# A nanobody against a uPAR/Ly6 domain protein of Anabas testudineus

A lone tyrosine stands out at this site, the only aromatic side chain on a patch of strands and loops rich in aliphatic residues and serines. It belongs to the target, a uPAR/Ly6 domain-containing protein from Anabas testudineus, whose sequence here may cover only one domain. The binder was a 119-residue nanobody. Every structure and every effect on binding described here came from computation, not experiment.

Target sequence: MKTVILALLVLLVVNQSEGLRCRCGGKKICSSPIETCTRLADACGSIIITAGSMPSFSRGCVSSRDCMRMNYPGISSCHSCGFDLCN

Starting nanobody: QVQLAETGGGLVQPGGARTLSCAASESIFRLTDMGWYRQAPGKPRELVAEISRDGTTNYGDSLKGRFTISRDNAANTVNLQMNNLAPEDTALYYCNAKAWRDGLLFFYWGQGTQVTVSS

Predicted complex (target, then binder):
Amino acid sequence: MKTVILALLVLLVVNQSEGLRCRCGGKKICSSPIETCTRLADACGSIIITAGSMPSFSRGCVSSRDCMRMNYPGISSCHSCGFDLCN
Amino acid sequence: QVQLAETGGGLVQPGGARTLSCAASESIFRLTDMGWYRQAPGKPRELVAEISRDGTTNYGDSLKGRFTISRDNAANTVNLQMNNLAPEDTALYYCNAKAWRDGLLFFYWGQGTQVTVSS
């Protein structure tokens, strides 16, 4: 029993290293609160839009390059990170 | 990739009118909310007007009903009609698009078009 539980815990850790896992939420419509990133998304991101009539928050897998292009003071920001569930 | 092209800027006398136009790629135009922001020297960028893909509009507080935003789906443009312009309307006007990419909302900006109202 304890050996099977330890093996399952090791498998969970190994599975986390096979693809970046990010929280998915806010304005993004998600099939699960956690998504695994694929080819074009190398980071977990959080996008905040503060300008306009309806400020919004969203999070999910992002390209770090696209995220960097979202930083406009007083208007929008994107923060990215490279660790599972860091968003 | 979203590309935005602003036109219609220039020098205007006080009390005058001007129409700004923003063209987007055809495929992205029908999927985005678009709008206009402006930035005067030394001030933060502020909302002028926005129009949803369904045609719902919203205006910044400082306009006093002088500006009208509209969509032209045949031309794939969003237009800003500006009336009764005053020196305080002098700014760099930016077209903006909000696009969903992989379910995340991104902001895209044009390079801006200058409107100058000289007394």

Numbering runs sequentially along each chain, without an antibody scheme. Substitutions always refer to the binder, and each variant was built on the baseline, the best design up to that point. The first baseline was the starting nanobody, which could not be placed reliably on the target.

## CDR2 and the flank of CDR3

Introducing E50D gave no real shift in predicted binding. The CDR2 side chain became shorter but stayed acidic, and the binder's position remained uncertain.

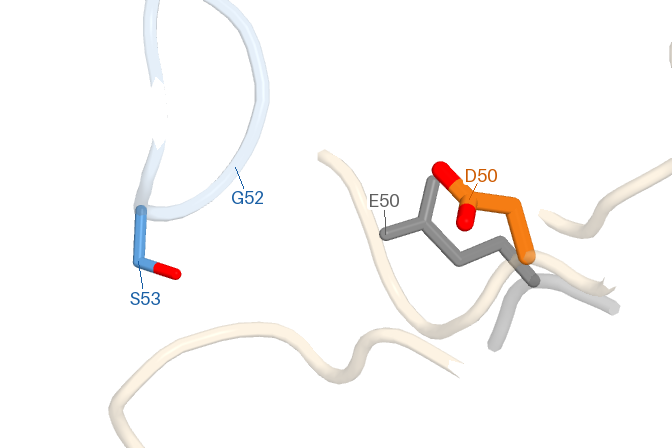
E50D near target Gly52 and Ser53, with the old side chain gray, the new one orange and target residues blue. Dashes in these pictures mark polar contacts in a single prediction; the text goes by what most predictions agree on, which may be fewer bonds.

Following E50N+N58Y+F107V, the target was predicted to be bound less well than by the baseline. CDR2 lost a charge and gained a ring, while CDR3 lost a ring. Without a trustworthy model of the complex, no contact could account for the decline.

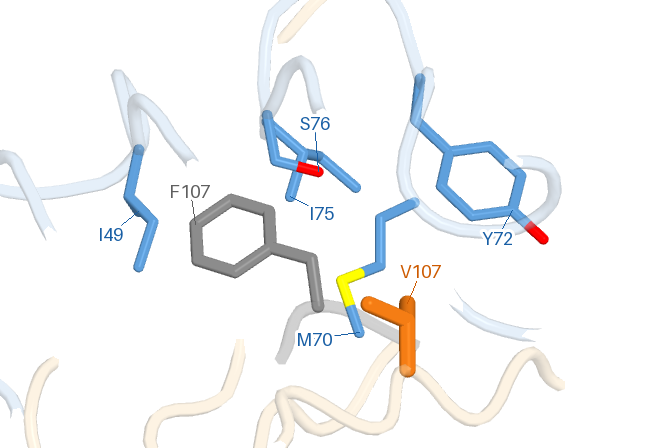
F107V with target Ile49, Met70, Tyr72, Ile75 and Ser76.

Within CDR3, L104S left the computed affinity about where it was. Trading a hydrophobic side chain for a small hydroxyl did not settle the docking.

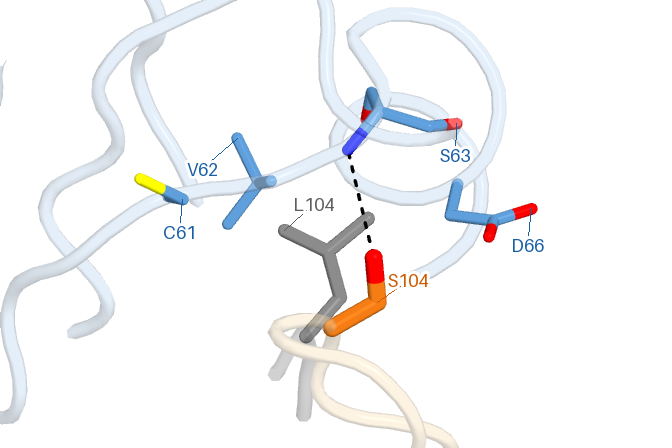
L104S with target Cys61, Val62, Ser63 and Asp66, the old binder overlaid on the new pose.

Modelling L105H+F107D suggested poorer binding. Making these CDR3 positions polar may have removed useful hydrophobic surface, although neither model was firm enough to show it.

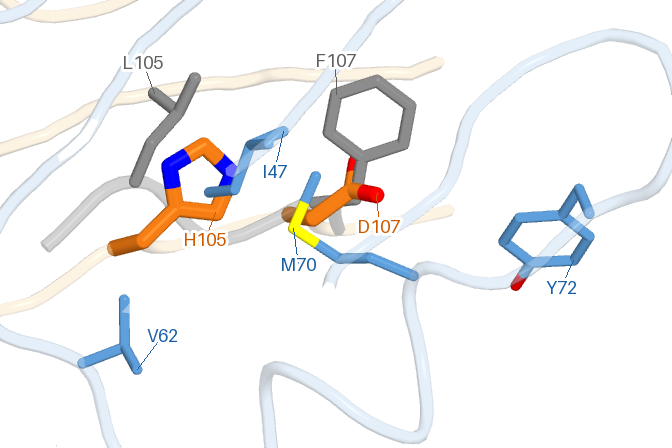
L105H+F107D with target Ile47, Val62, Met70 and Tyr72, the old binder overlaid on the new pose.

E50M+G103E+L105R, placed in the baseline, seemed inconsequential for predicted binding. It removed an acid from CDR2 and put opposite charges into CDR3, yet no definite arrangement emerged.

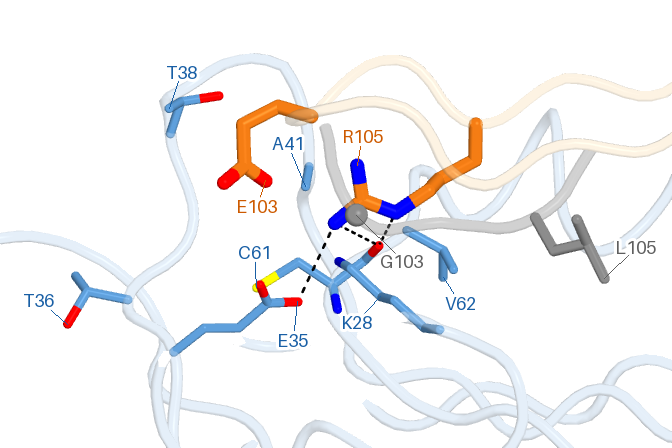
G103E+L105R near target Lys28, Glu35, Thr38 and Val62, the old binder overlaid on the new pose.

With E50H+D102E, the binder was expected to bind less tightly. One acid became an imidazole and another grew longer, but the placement was too doubtful to explain the result. The starting sequence remained the baseline.

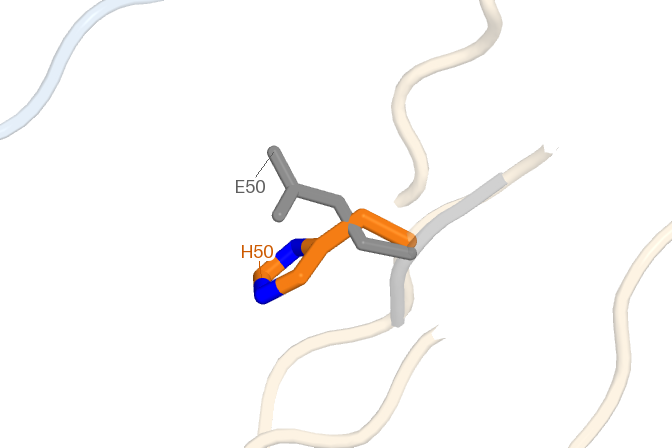
E50H, with the old binder overlaid on the new pose and no target residue close enough to draw.

## The tip of CDR3

Introducing D102N+L104R produced essentially no change in predicted binding. Where no contacts could be assigned before, the binder's Asn102 now grazed target Thr38 and Leu40, and its Arg104 formed a salt bridge with target Asp66. That arginine also lay near the target's Arg69, so repulsion may have offset the attraction.

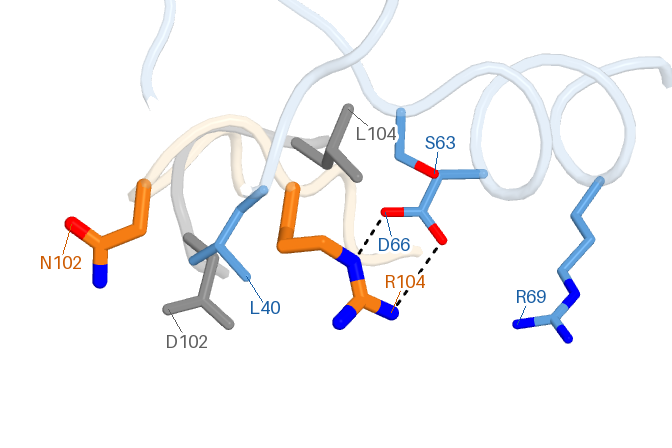
D102N+L104R with target Leu40, Ser63, Asp66 and Arg69, the old binder overlaid on the new pose.

After D102M+L104V, the target was predicted to be held about as well as by the baseline. A more hydrophobic loop tip left the docking unresolved.

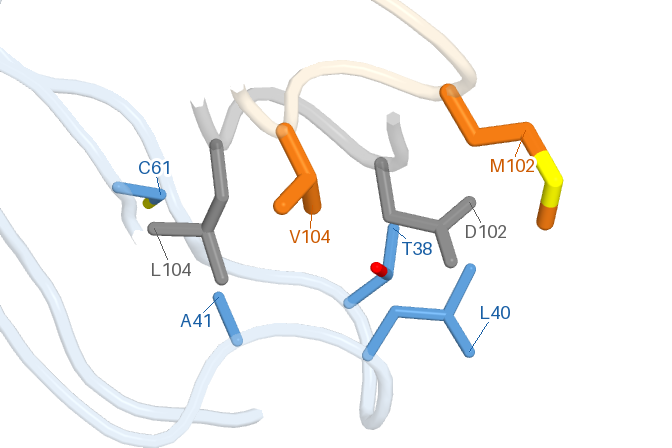
D102M+L104V with target Thr38, Leu40, Ala41 and Cys61, the old binder overlaid on the new pose.

The G103T change did not appreciably alter the modelled affinity. Replacing the flexible glycine put a threonine within reach of target Thr38, Ala41 and Cys61, but the contact was marginal.

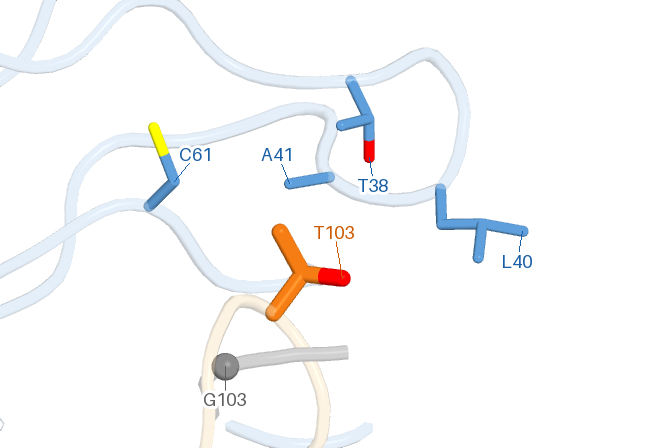
G103T with target Thr38, Leu40, Ala41 and Cys61, the old binder overlaid on the new pose.

The calculation for D102S suggested unchanged binding. Removing this charge alone gave no dependable orientation, and the baseline was still the starting nanobody.

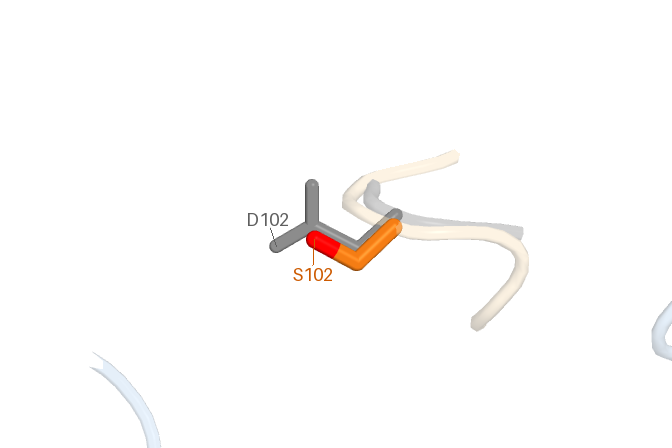
D102S, with no target residue close enough to draw.

## Binder positions 58, 104 and 105

N58D+L105F appeared strongly favorable to predicted binding, and it became the baseline. The previously unplaced binder now had a defined interface. In CDR2, Asp58 lay against target Gly52 and Ser53, hydrogen bonding to both the backbone and the side chain of the serine. In CDR3, Phe105 rested on target Ile47 and Met70.

A carboxylate is a good acceptor for a loop offering backbone amides and a hydroxyl, and a phenyl ring gives aliphatic side chains a broad face to lie on. Both substitutions made chemical sense, but they arrived together and the credit could not be divided.

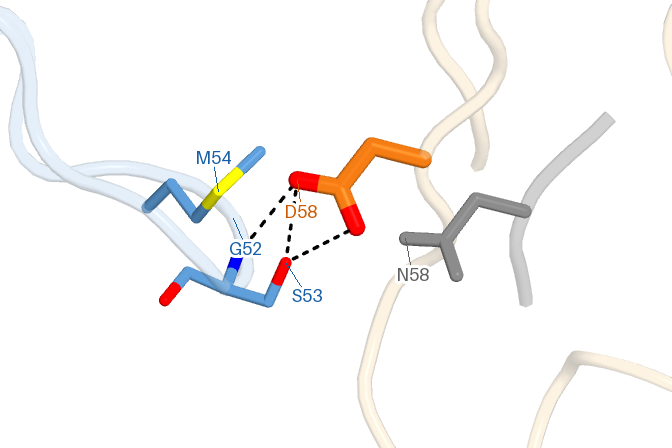
N58D with target Gly52, Ser53 and Met54.

With L104T, the binder was expected to bind more tightly, and this substitution was carried forward too. The binder's Leu104 had leaned on target Leu40, Ala41 and Val62. Threonine gave up that packing and hydrogen bonded to the backbone of target Ser63. In the now defined complex, a well-placed polar bond was apparently worth more than the hydrophobic contact it replaced.

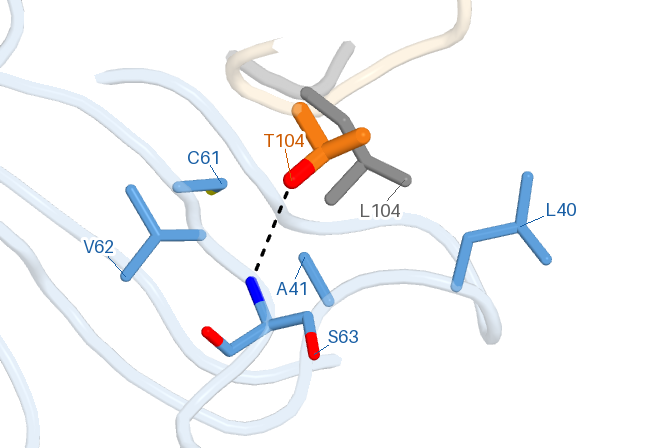
L104T with target Leu40, Ala41, Cys61, Val62 and Ser63.

Introducing D33R+T104I brought a large decline in predicted binding. In CDR1, Asp33 had made no consistent contact, and arginine only brushed target Ser56. The binder's Ile104 recovered packing against target Leu40 and Ala41 but had no hydroxyl for Ser63. That fitted a preference for threonine, though the charge reversal could also have contributed.

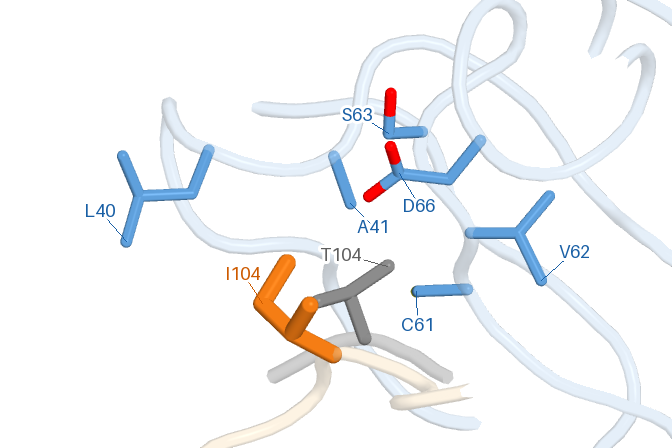
T104I with target Leu40, Ala41, Cys61, Val62, Ser63 and Asp66.

## CDR3 along the target's strands and Tyr72 loop

Following F105N+F107A, the target was predicted to be bound far less well. In the baseline, the binder's Phe105 covered target Ile47 and Met70, while Phe107 covered Met70, Tyr72 and Ser76. With both rings gone, the complex could no longer be modelled with confidence. The pair probably formed a hydrophobic anchor around Met70 that a small amide and a methyl group could not replace.

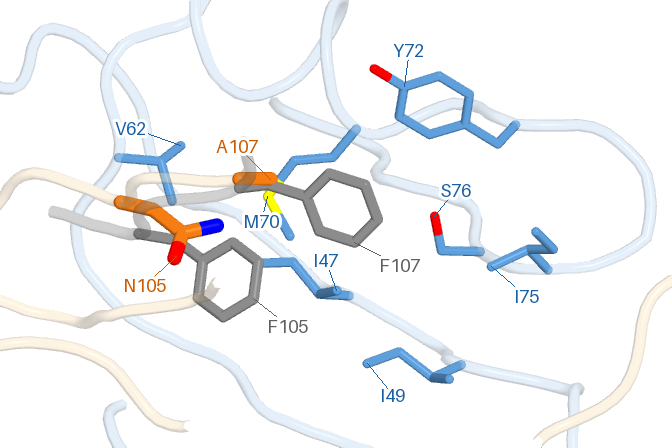
F105N+F107A with target Ile47, Ile49, Val62, Met70, Tyr72, Ile75 and Ser76.

Within the binder, D54G+A99G+T104S sharply decreased the computed affinity. Positions 54 and 99 made no persistent target contact before or after. Ser104 kept a hydroxyl but lost the hydrogen bond, merely skimming target Ala41, Cys61, Val62 and Ser63.

Elsewhere, the binder's Trp100 lost its hydrogen bond to target Ser58 and its packing against Arg59, although Phe107 gained contact with target Ile49. A glycine beside Trp100 may have loosened CDR3, or threonine's methyl group may have been needed to orient the hydroxyl. This variant could not separate those possibilities.

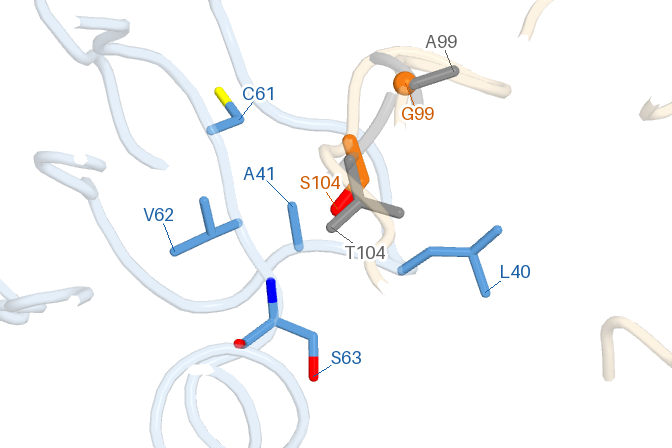
A99G+T104S with target Leu40, Ala41, Cys61, Val62 and Ser63.

Modelling D58Y+F107M suggested much poorer binding. The binder's Tyr58 still lay against target Gly52 but lost the hydrogen bonding to Ser53. Met107 kept contact with target Met70 and Tyr72 but not Ser76, and the binder's framework Trp109 came away from target Ile75. Both the polar and the hydrophobic patches were disturbed, so neither substitution could be singled out.

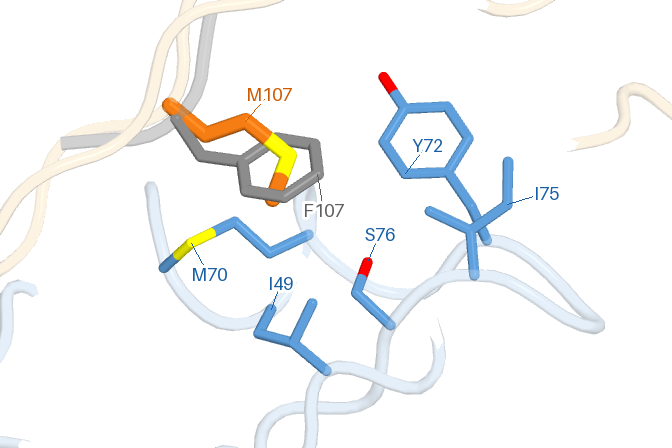
F107M with target Ile49, Met70, Tyr72, Ile75 and Ser76.

## CDR1 and the margins of the site

L31I+T32P+K98R seemed favorable to predicted binding, and this variant became the baseline. CDR1 positions 31 and 32 had no lasting contact with the target in either form, and the binder's Arg98 lay against target Ile49 as lysine had. The contacts did not explain the gain. Proline may have stiffened CDR1, but that remained conjecture.

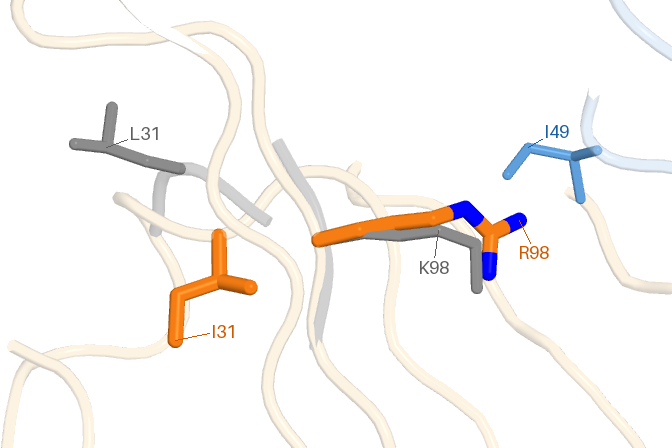
L31I+K98R with target Ile49.

With E50I, the binder was expected to bind less tightly. Isoleucine, like glutamate, made only glancing contact with target Ala51, so the added hydrophobicity bought no new packing. Meanwhile the binder's Trp109 lost contact with target Ile75, perhaps through a small shift in how the nanobody sat.

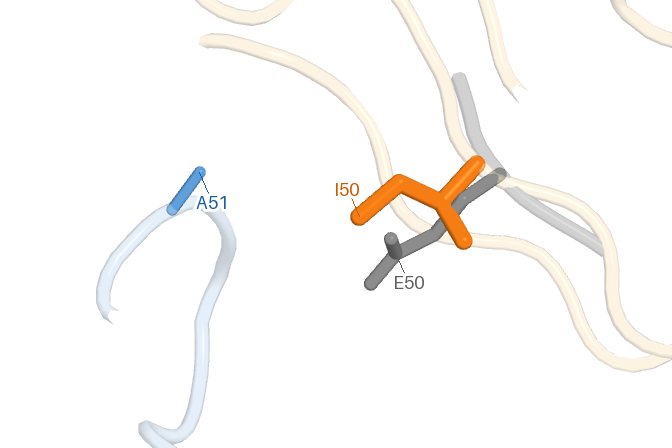
E50I with target Ala51.

Introducing G103N+T104I+F105M gave a steep decline in predicted binding. The binder's Gly103 had only skirted target Thr38, Ala41 and Cys61, whereas Asn103 made a backbone hydrogen bond to target Lys28 and also bonded to Glu35. Ile104 exchanged the Ser63 bond for packing on Ala41. Met105 lost target Ile47 and scarcely reached Met70.

The rest of the loop seemed to shift as well. The binder's Phe106 met target Asp66 and Phe107 met Ile49, but Trp100 lost its packing on Ile47 and Arg59 and its bond to Ser58. The new contacts evidently did not repay those losses, and the baseline stood.

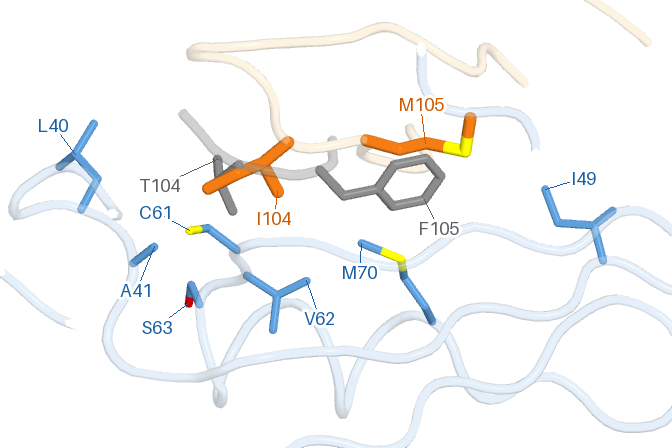
T104I+F105M with target Leu40, Ala41, Ile49, Cys61, Val62, Ser63 and Met70.

## The assembled interface

The best design overall carried L31I+T32P+N58D+K98R+L104T+L105F. It was predicted to bind far better than the starting nanobody, with a confidently modelled interface.

Final nanobody: QVQLAETGGGLVQPGGARTLSCAASESIFRIPDMGWYRQAPGKPRELVAEISRDGTTDYGDSLKGRFTISRDNAANTVNLQMNNLAPEDTALYYCNARAWRDGTFFFYWGQGTQVTVSS

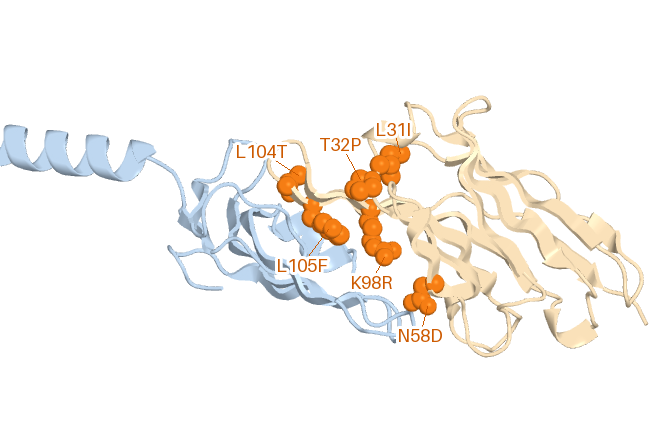
The final complex, with the target pale blue, the binder pale orange and side chains that differ from the start as orange spheres.

The predictions favored an aromatic CDR3 spread over the target's strands and Tyr72 loop. The binder's Trp100, never itself substituted, lay across target Lys28, Ile47, Ser58, Arg59, Gly60 and Val62 and hydrogen bonded to Ser58. Phenylalanines at 105 and 107 shared target Met70, the first also reaching Ile47 and the second Tyr72 and Ser76, while Arg98 covered Ile49.

The binder's framework extended this surface. Trp109 hydrogen bonded to target Tyr72 and packed against both it and Ile75. Tyr37 met target Ala51 and Ile75, Arg45 met Ile75, and Leu47 met Ala51.

Around that core, the models favored short polar side chains: aspartate at binder position 58 for target Ser53, and threonine at 104 for the Ser63 backbone. They disfavored isoleucine at 50, along with combinations that replaced either phenylalanine, removed those hydrogen bonds or drew Trp100 away from the target's strands.